# Mutating a nanobody against a ParB/Sulfiredoxin domain protein

A proline in an aspartate-rich loop is the landmark of this site on a ParB/Sulfiredoxin domain-containing protein from Pseudomonadota.

Target sequence: MGDVAISNYNIVTLPVAQLRPSEEIELERAQMLAQVIAEEGRWTQPILVECSQSVIMDGHHRHFCATTLNLSFVPCVVLSYDDPNLDVTYWRDSTPVDVEQIIKAGLSGDLMKSKTTRHRLHVQLPSCSVDLNELK

Starting nanobody: QVQLQESGGGLVQAGGSLRLSCAASGYTVSSAKNGWYRQAPGKEREFVAAISREGSTAYADSVKGRFTISRDNAKNTVYLQMNSLKPEDTAVYYCAALVLSLSSKYYWGQGTQVTVSS

The two are predicted to dock like this:
Amino acid sequence: MGDVAISNYNIVTLPVAQLRPSEEIELERAQMLAQVIAEEGRWTQPILVECSQSVIMDGHHRHFCATTLNLSFVPCVVLSYDDPNLDVTYWRDSTPVDVEQIIKAGLSGDLMKSKTTRHRLHVQLPSCSVDLNELK
Amino acid sequence: QVQLQESGGGLVQAGGSLRLSCAASGYTVSSAKNGWYRQAPGKEREFVAAISREGSTAYADSVKGRFTISRDNAKNTVYLQMNSLKPEDTAVYYCAALVLSLSSKYYWGQGTQVTVSS
Repeated sequence: MGDVAISNYNIVTLPVAQLRPSEEIELERAQMLAQVIAEEGRWTQPILVECSQSVIMDGHHRHFCATTLNLSFVPCVVLSYDDPNLDVTYWRDSTPVDVEQIIKAGLSGDLMKSKTTRHRLHVQLPSCSVDLNELK
Repeated sequence: QVQLQESGGGLVQAGGSLRLSCAASGYTVSSAKNGWYRQAPGKEREFVAAISREGSTAYADSVKGRFTISRDNAKNTVYLQMNSLKPEDTAVYYCAALVLSLSSKYYWGQGTQVTVSS
């Protein structure tokens, strides 16, 4: 088996406060999503997070929802940009993304516009079903 | 500085094979994630294959089993071996690199045309 066993991605629970957004959210859409999550009572879609600095790759609106619902933790999948299954492009022209720009946004808090980058994983993304009371 | 130069494209009949080469300079291919993208006329550029710094590979479903990405560290070159080519593989193919040993920037070349005739 060797050192490529990362093909079975794992969900880990991380503090909400640890995660660093890199893109702005659309507030009204995020507020509606928070209501849906609260009504379901369960967290089902993990947030994708970069491994070294905890910068959010995908799930910015869900991160806002976790804050709005006063959650302390959130299910995540931690990834490296070196992962060959991870494809990151600009929405505007589908060209590969300058990863430095994403990391700088997350570290500085100078966020990019919503829907600037598109993160796709070319294998099945794990899912979950975690009671919100366990994330408080 | 960082340069990627694709070669090996051309016209080939369906069922045939081609090997694309991407000669890299300004960085060491083993210190980067290297990949191939393609763009057919009127379509968005799409992921084809990638190889991580440690040698792990990934492929788009449409090419899996037919295409193989590899690299030669001594020649600082990345390859895409394309077998069992189909007319649907007709596109401009771009080599790309995420150079993690510099500033974590993505670079890519000017592309090479692959045309598969039926």

Every effect below rests on a computed assessment of a modelled interface, so neither structures nor outcomes were measured. Numbering runs sequentially along each chain, without an antibody scheme.

Initially, the nanobody's CDR2 surrounded that proline, target Pro84, while CDR3 ran along target Pro96 to Glu100. Each step mutated the template, meaning the best nanobody so far.

## Step 1: arginine 53 to lysine, threonine 57 to leucine, alanine 58 to histidine, lysine 105 to tyrosine

The predicted effect was strongly negative. In the template, Arg53 formed a salt bridge with target Asp82, Ala58 lay against target Pro84 and Asn85, and Lys105 touched target Asp98. The variant could not be placed reliably, leaving the cause unclear.

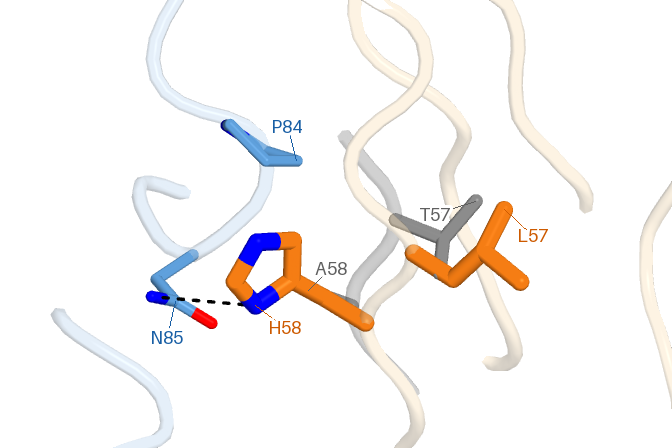
Alanine 58 to histidine and threonine 57 to leucine near target Pro84 and Asn85, with old side chains gray, new ones orange and target residues blue. Dashes in these pictures mark polar contacts in a single prediction; the discussion ignores those that don't recur across predictions.

## Step 2: lysine 33 to valine, serine 52 to asparagine, lysine 105 to histidine, tyrosine 106 to phenylalanine

This set also had a large negative predicted effect, with no trustworthy complex. Lys33 in CDR1 had hydrogen-bonded to the backbone of target Tyr81, Asp83 and Leu86. Valine's side chain cannot do that, a plausible cause, although the other mutations may have contributed.

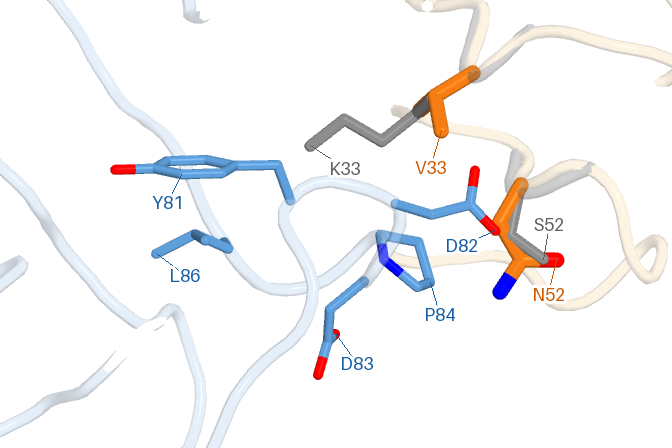
Lysine 33 to valine and serine 52 to asparagine, overlaid on the template's pose by target Tyr81 to Pro84 and Leu86.

## Step 3: serine 56 to glycine, leucine 98 to phenylalanine

The prediction was strongly negative. Gly56 only grazed target Pro84, where serine had packed, and the nanobody's Ser52 lost contact with target Asp82. In CDR3, Phe98 kept leucine's partners, target Tyr81 and Val99, though its bulk may have shifted the fit.

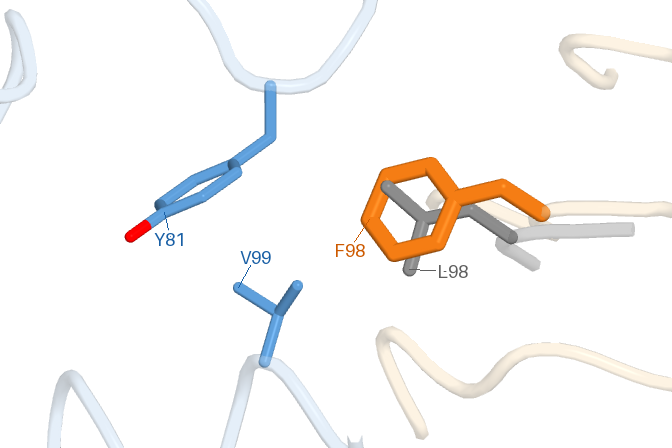
Leucine 98 to phenylalanine beside target Tyr81 and Val99.

## Step 4: arginine 53 to tyrosine, threonine 57 to glutamine

Here the predicted effect was negative. Tyr53 kept the backbone hydrogen bond and packing with target Asp82 but, being neutral, lost the salt bridge. Position 57 stayed peripheral, making the missing charge the likelier explanation.

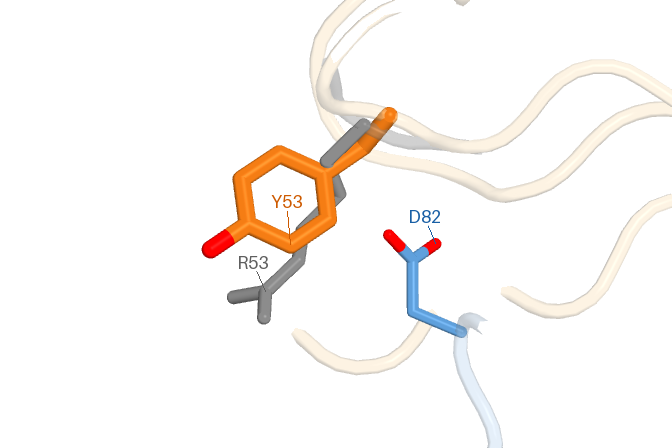
Arginine 53 to tyrosine beside target Asp82.

## Step 5: alanine 58 to glycine, serine 104 to leucine

The predicted effect was positive, and this variant became the template. Leu104 kept the backbone-to-backbone hydrogen bonds with target Val99 and Glu100 and now packed against both, where serine had packed only against the valine. Gly58 retained little contact with target Pro84 and Asn85. Added CDR3 packing, more room at CDR2, or both could have helped.

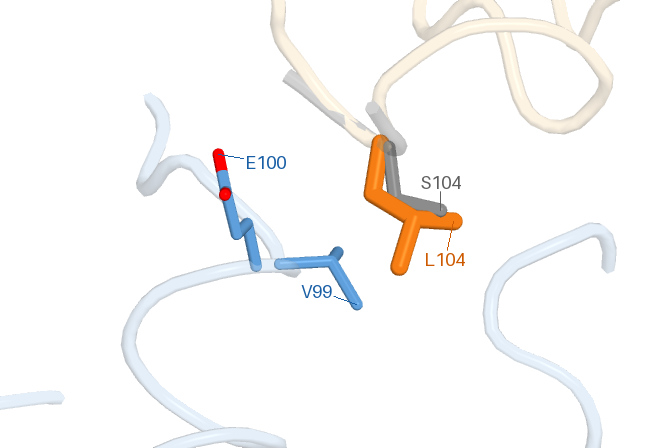
Serine 104 to leucine beside target Val99 and Glu100.

## Step 6: leucine 100 to glycine, tyrosine 106 to tryptophan

The predicted effect was about neutral, so the template stayed. Gly100 gave up contact with target Asp82, and Leu104 stopped packing against target Glu100. Trp106 still covered target Pro96, exchanging a hydrogen bond with target Asp98 for one to the backbone of target Val97. These changes may have been minor or cancelled out.

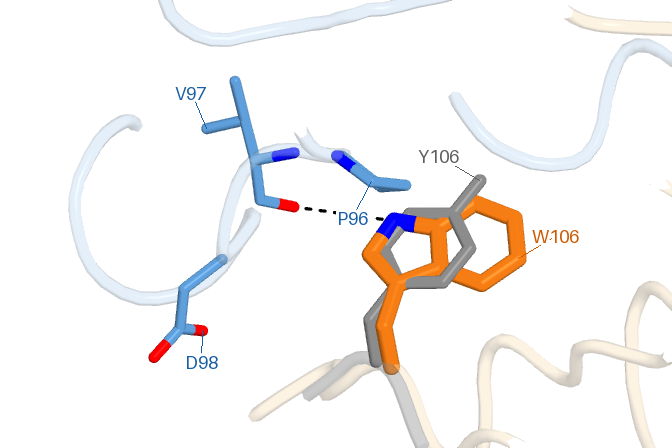
Tyrosine 106 to tryptophan along target Pro96, Val97 and Asp98.

## Step 7: lysine 33 to tryptophan, glycine 58 to tyrosine

A large negative effect was predicted, and the binding geometry was uncertain. Tryptophan cannot mimic lysine's ammonium group among several backbone carbonyls, and tyrosine may have crowded target Pro84 and Asn85.

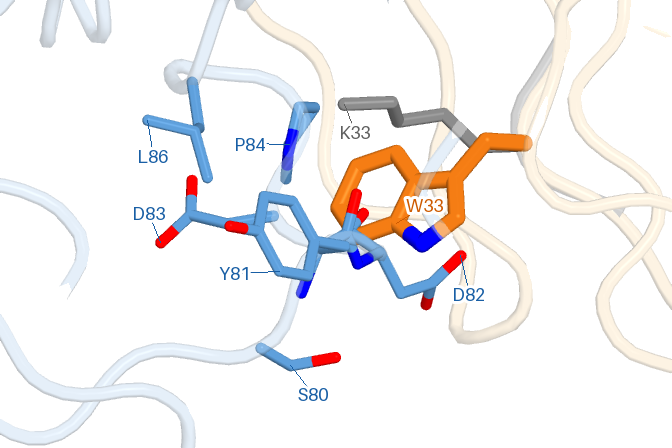
Lysine 33 to tryptophan, overlaid on the template's pose by target Ser80 to Pro84 and Leu86.

## Step 8: isoleucine 51 to valine, glycine 58 to arginine

The pair's predicted effect was strongly negative. Val51 lost only a marginal contact, while Arg58 hydrogen-bonded to the backbone of target Pro84 and also reached target Asn85 and His122. However, Lys33 lost its bond to target Leu86, and framework Tyr37 and Phe47 lost their respective hydrogen bond and packing with target Asp87. Arginine seemingly made its new contacts by displacing more useful ones.

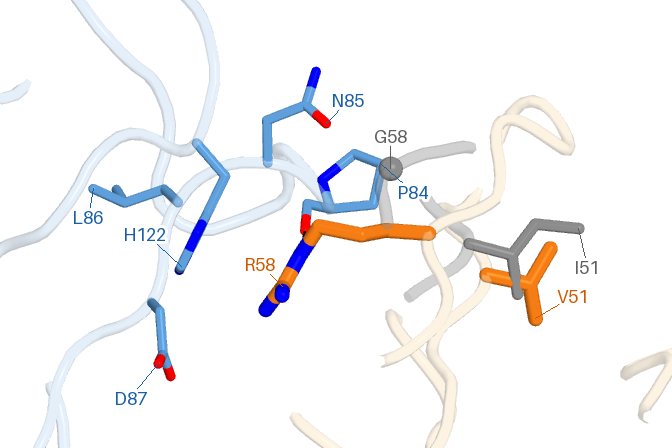
Glycine 58 to arginine and isoleucine 51 to valine near target Pro84 to Asp87 and His122.

## Step 9: alanine 50 to valine, leucine 98 to valine

The prediction was again strongly negative, without a dependable pose. Branched valine may have been too large where Ala50 met target Pro84, or too short where Leu98 reached target Tyr81 and Val99.

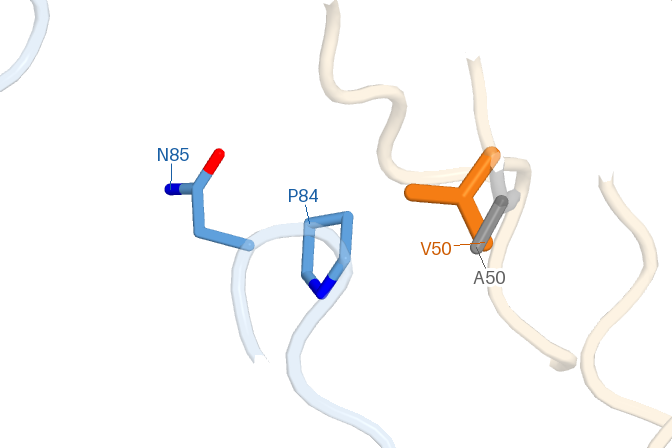
Alanine 50 to valine beside target Pro84 and Asn85.

## Step 10: glycine 58 to lysine, serine 103 to alanine

These mutations had a large negative predicted effect and left the nanobody's placement unresolved. Ser103 had only brushed target Glu100, so a long lysine crowding target Pro84 and Asn85 seemed the stronger suspect.

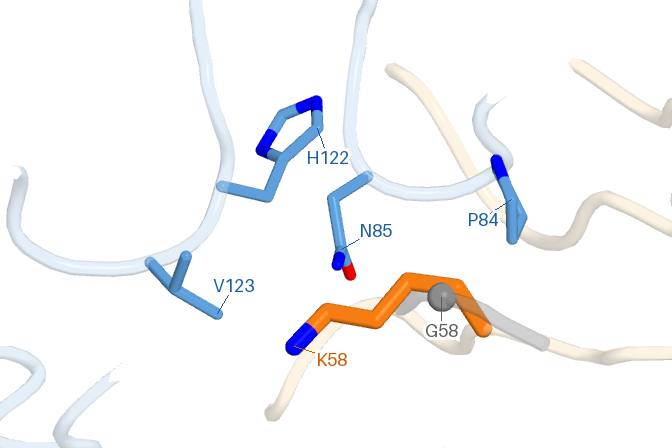
Glycine 58 to lysine near target Pro84, Asn85, His122 and Val123.

## Step 11: alanine 50 to tyrosine, leucine 100 to histidine

The predicted effect was strongly negative, and no credible complex emerged. Losing Leu100 had been tolerated in step 6, which suggested that the trouble was an aromatic ring at position 50 pressing into target Pro84.

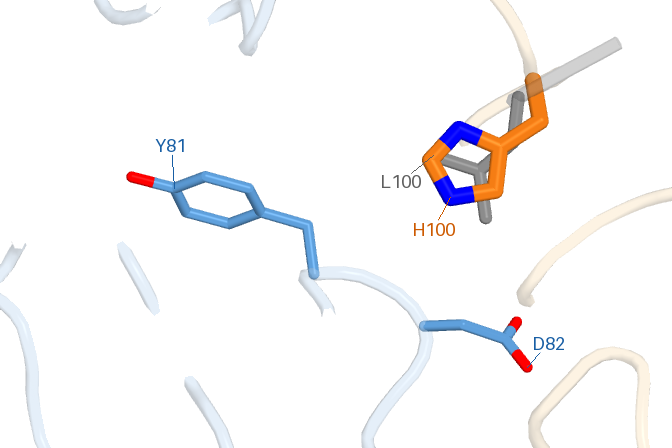
Leucine 100 to histidine, overlaid on the template's pose by target Tyr81 and Asp82.

## Step 12: serine 56 to alanine, glycine 58 to lysine

The predicted outcome was negative by a wide margin, with no reliable pose. Both original residues had sat lightly against target Pro84. Lys58 was shared with step 10, strengthening the crowding interpretation without isolating it.

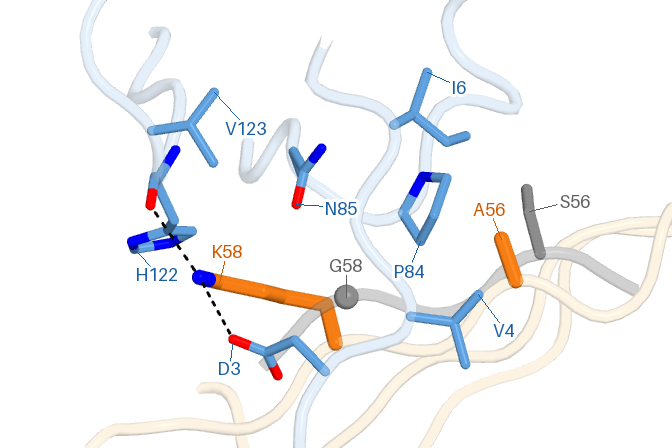
Glycine 58 to lysine and serine 56 to alanine near target Val4, Pro84, Asn85 and His122.

## Step 13: lysine 105 to arginine, tyrosine 106 to glutamine

A positive effect was predicted, and both mutations entered the template. Arg105 formed a salt bridge with target Asp98, which lysine had merely touched. Gln106 hydrogen-bonded to the backbone of target Val88 and Val97 and paired its own backbone with the latter. An amide can both donate and accept hydrogen bonds, which suits exposed backbone. Together, these gains apparently outweighed losing position 106's bond to target Asp98 and Tyr37's packing against target Pro96.

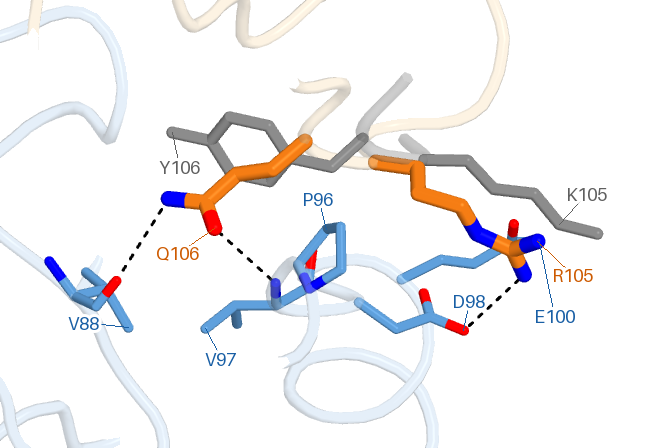
Tyrosine 106 to glutamine and lysine 105 to arginine near target Val88, Pro96, Val97 and Asp98.

## Step 14: tyrosine 59 to histidine, leucine 100 to lysine, serine 101 to leucine, leucine 102 to proline

The predicted effect was positive, and all four mutations were carried forward. The contacts did not explain it. His59 remained marginal, and nanobody positions 100 to 102 made no stable contact. Ser103 replaced Leu104 in packing against target Glu100, while Leu98 lost target Val99. Proline might have stiffened CDR3, or lysine complemented the acidic surface from a distance.

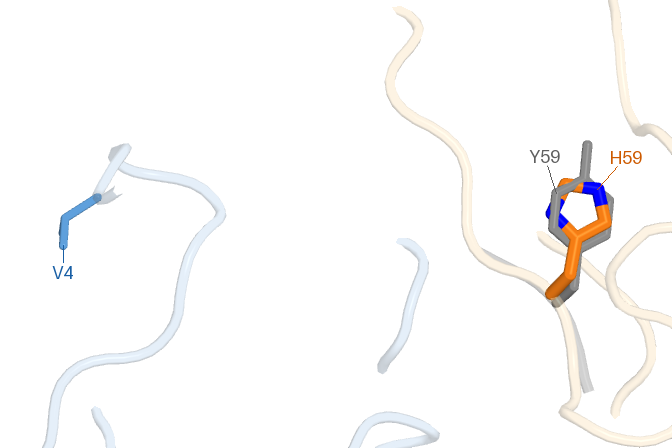
Tyrosine 59 to histidine, shown with target Val4.

## Step 15: glycine 58 to valine, tyrosine 107 to valine

This combination was strongly negative in the prediction. Val58 gained packing against target Pro84 and Asn85, and Val107 lost a faint contact with target Pro96. Elsewhere, Ser52 and Arg105 stopped packing against target Asp82 and Asp98, respectively, and Leu104 lost its backbone bond with target Val99. Either mutation could have unseated the loops.

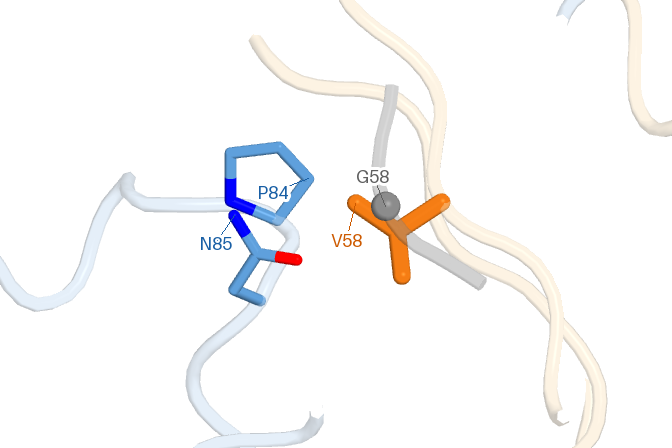
Glycine 58 to valine beside target Pro84 and Asn85.

## Step 16: arginine 53 to tyrosine, tyrosine 107 to glycine

The predicted effect was large and negative. As in step 4, the salt bridge to target Asp82 disappeared. Leu104 also lost its backbone bonds with target Val99 and Glu100. Both replacements of Tyr107 coincided with damage to that pairing, so the tyrosine may have supported CDR3's shape.

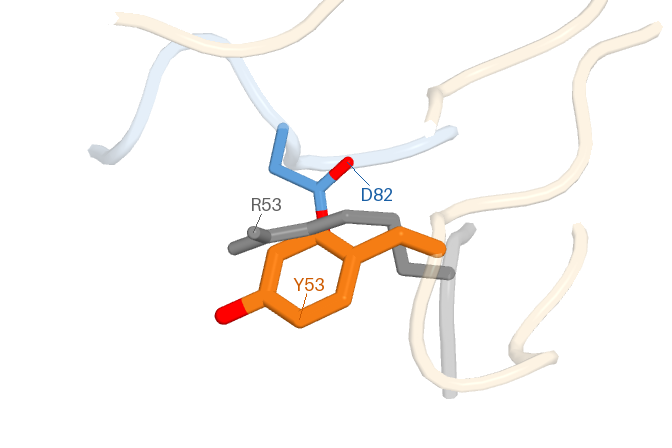
Arginine 53 to tyrosine next to target Asp82.

## The resulting design and what this target wants

The best design came from step 14, with a predicted interface far better than the starting one. It carried Gly58, His59, Lys100, Leu101, Pro102, Leu104, Arg105 and Gln106.

Final nanobody: QVQLQESGGGLVQAGGSLRLSCAASGYTVSSAKNGWYRQAPGKEREFVAAISREGSTGHADSVKGRFTISRDNAKNTVYLQMNSLKPEDTAVYYCAALVKLPSLRQYWGQGTQVTVSS

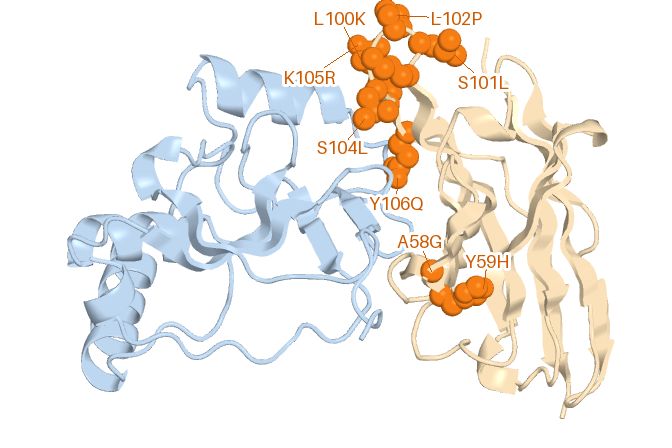
The final complex, with the target pale blue, the nanobody pale orange and side chains differing from the start as orange spheres.

Because mutations always came in groups, preferences at single positions are inferences. At the target's proline loop, the predictions favor lysine at nanobody position 33 for backbone hydrogen bonds and arginine at 53 for target Asp82. Framework Tyr37 and Phe47 should stay against target Asp87, and Glu44 paired with target Arg118.

In CDR3, they favor leucine at 98 against target Tyr81, leucine at 104 with its backbone paired to target Val99 and Glu100, arginine at 105 for target Asp98, and glutamine at 106 for the backbone of target Val88 and Val97.

Facing target Pro84, they favor small residues, alanine at 50 and glycine at 58. Every variant that enlarged either was predicted to be much worse, even when it gained contacts. Avoid bulk there, and be wary of replacing the nanobody's Lys33, Arg53 or Tyr107.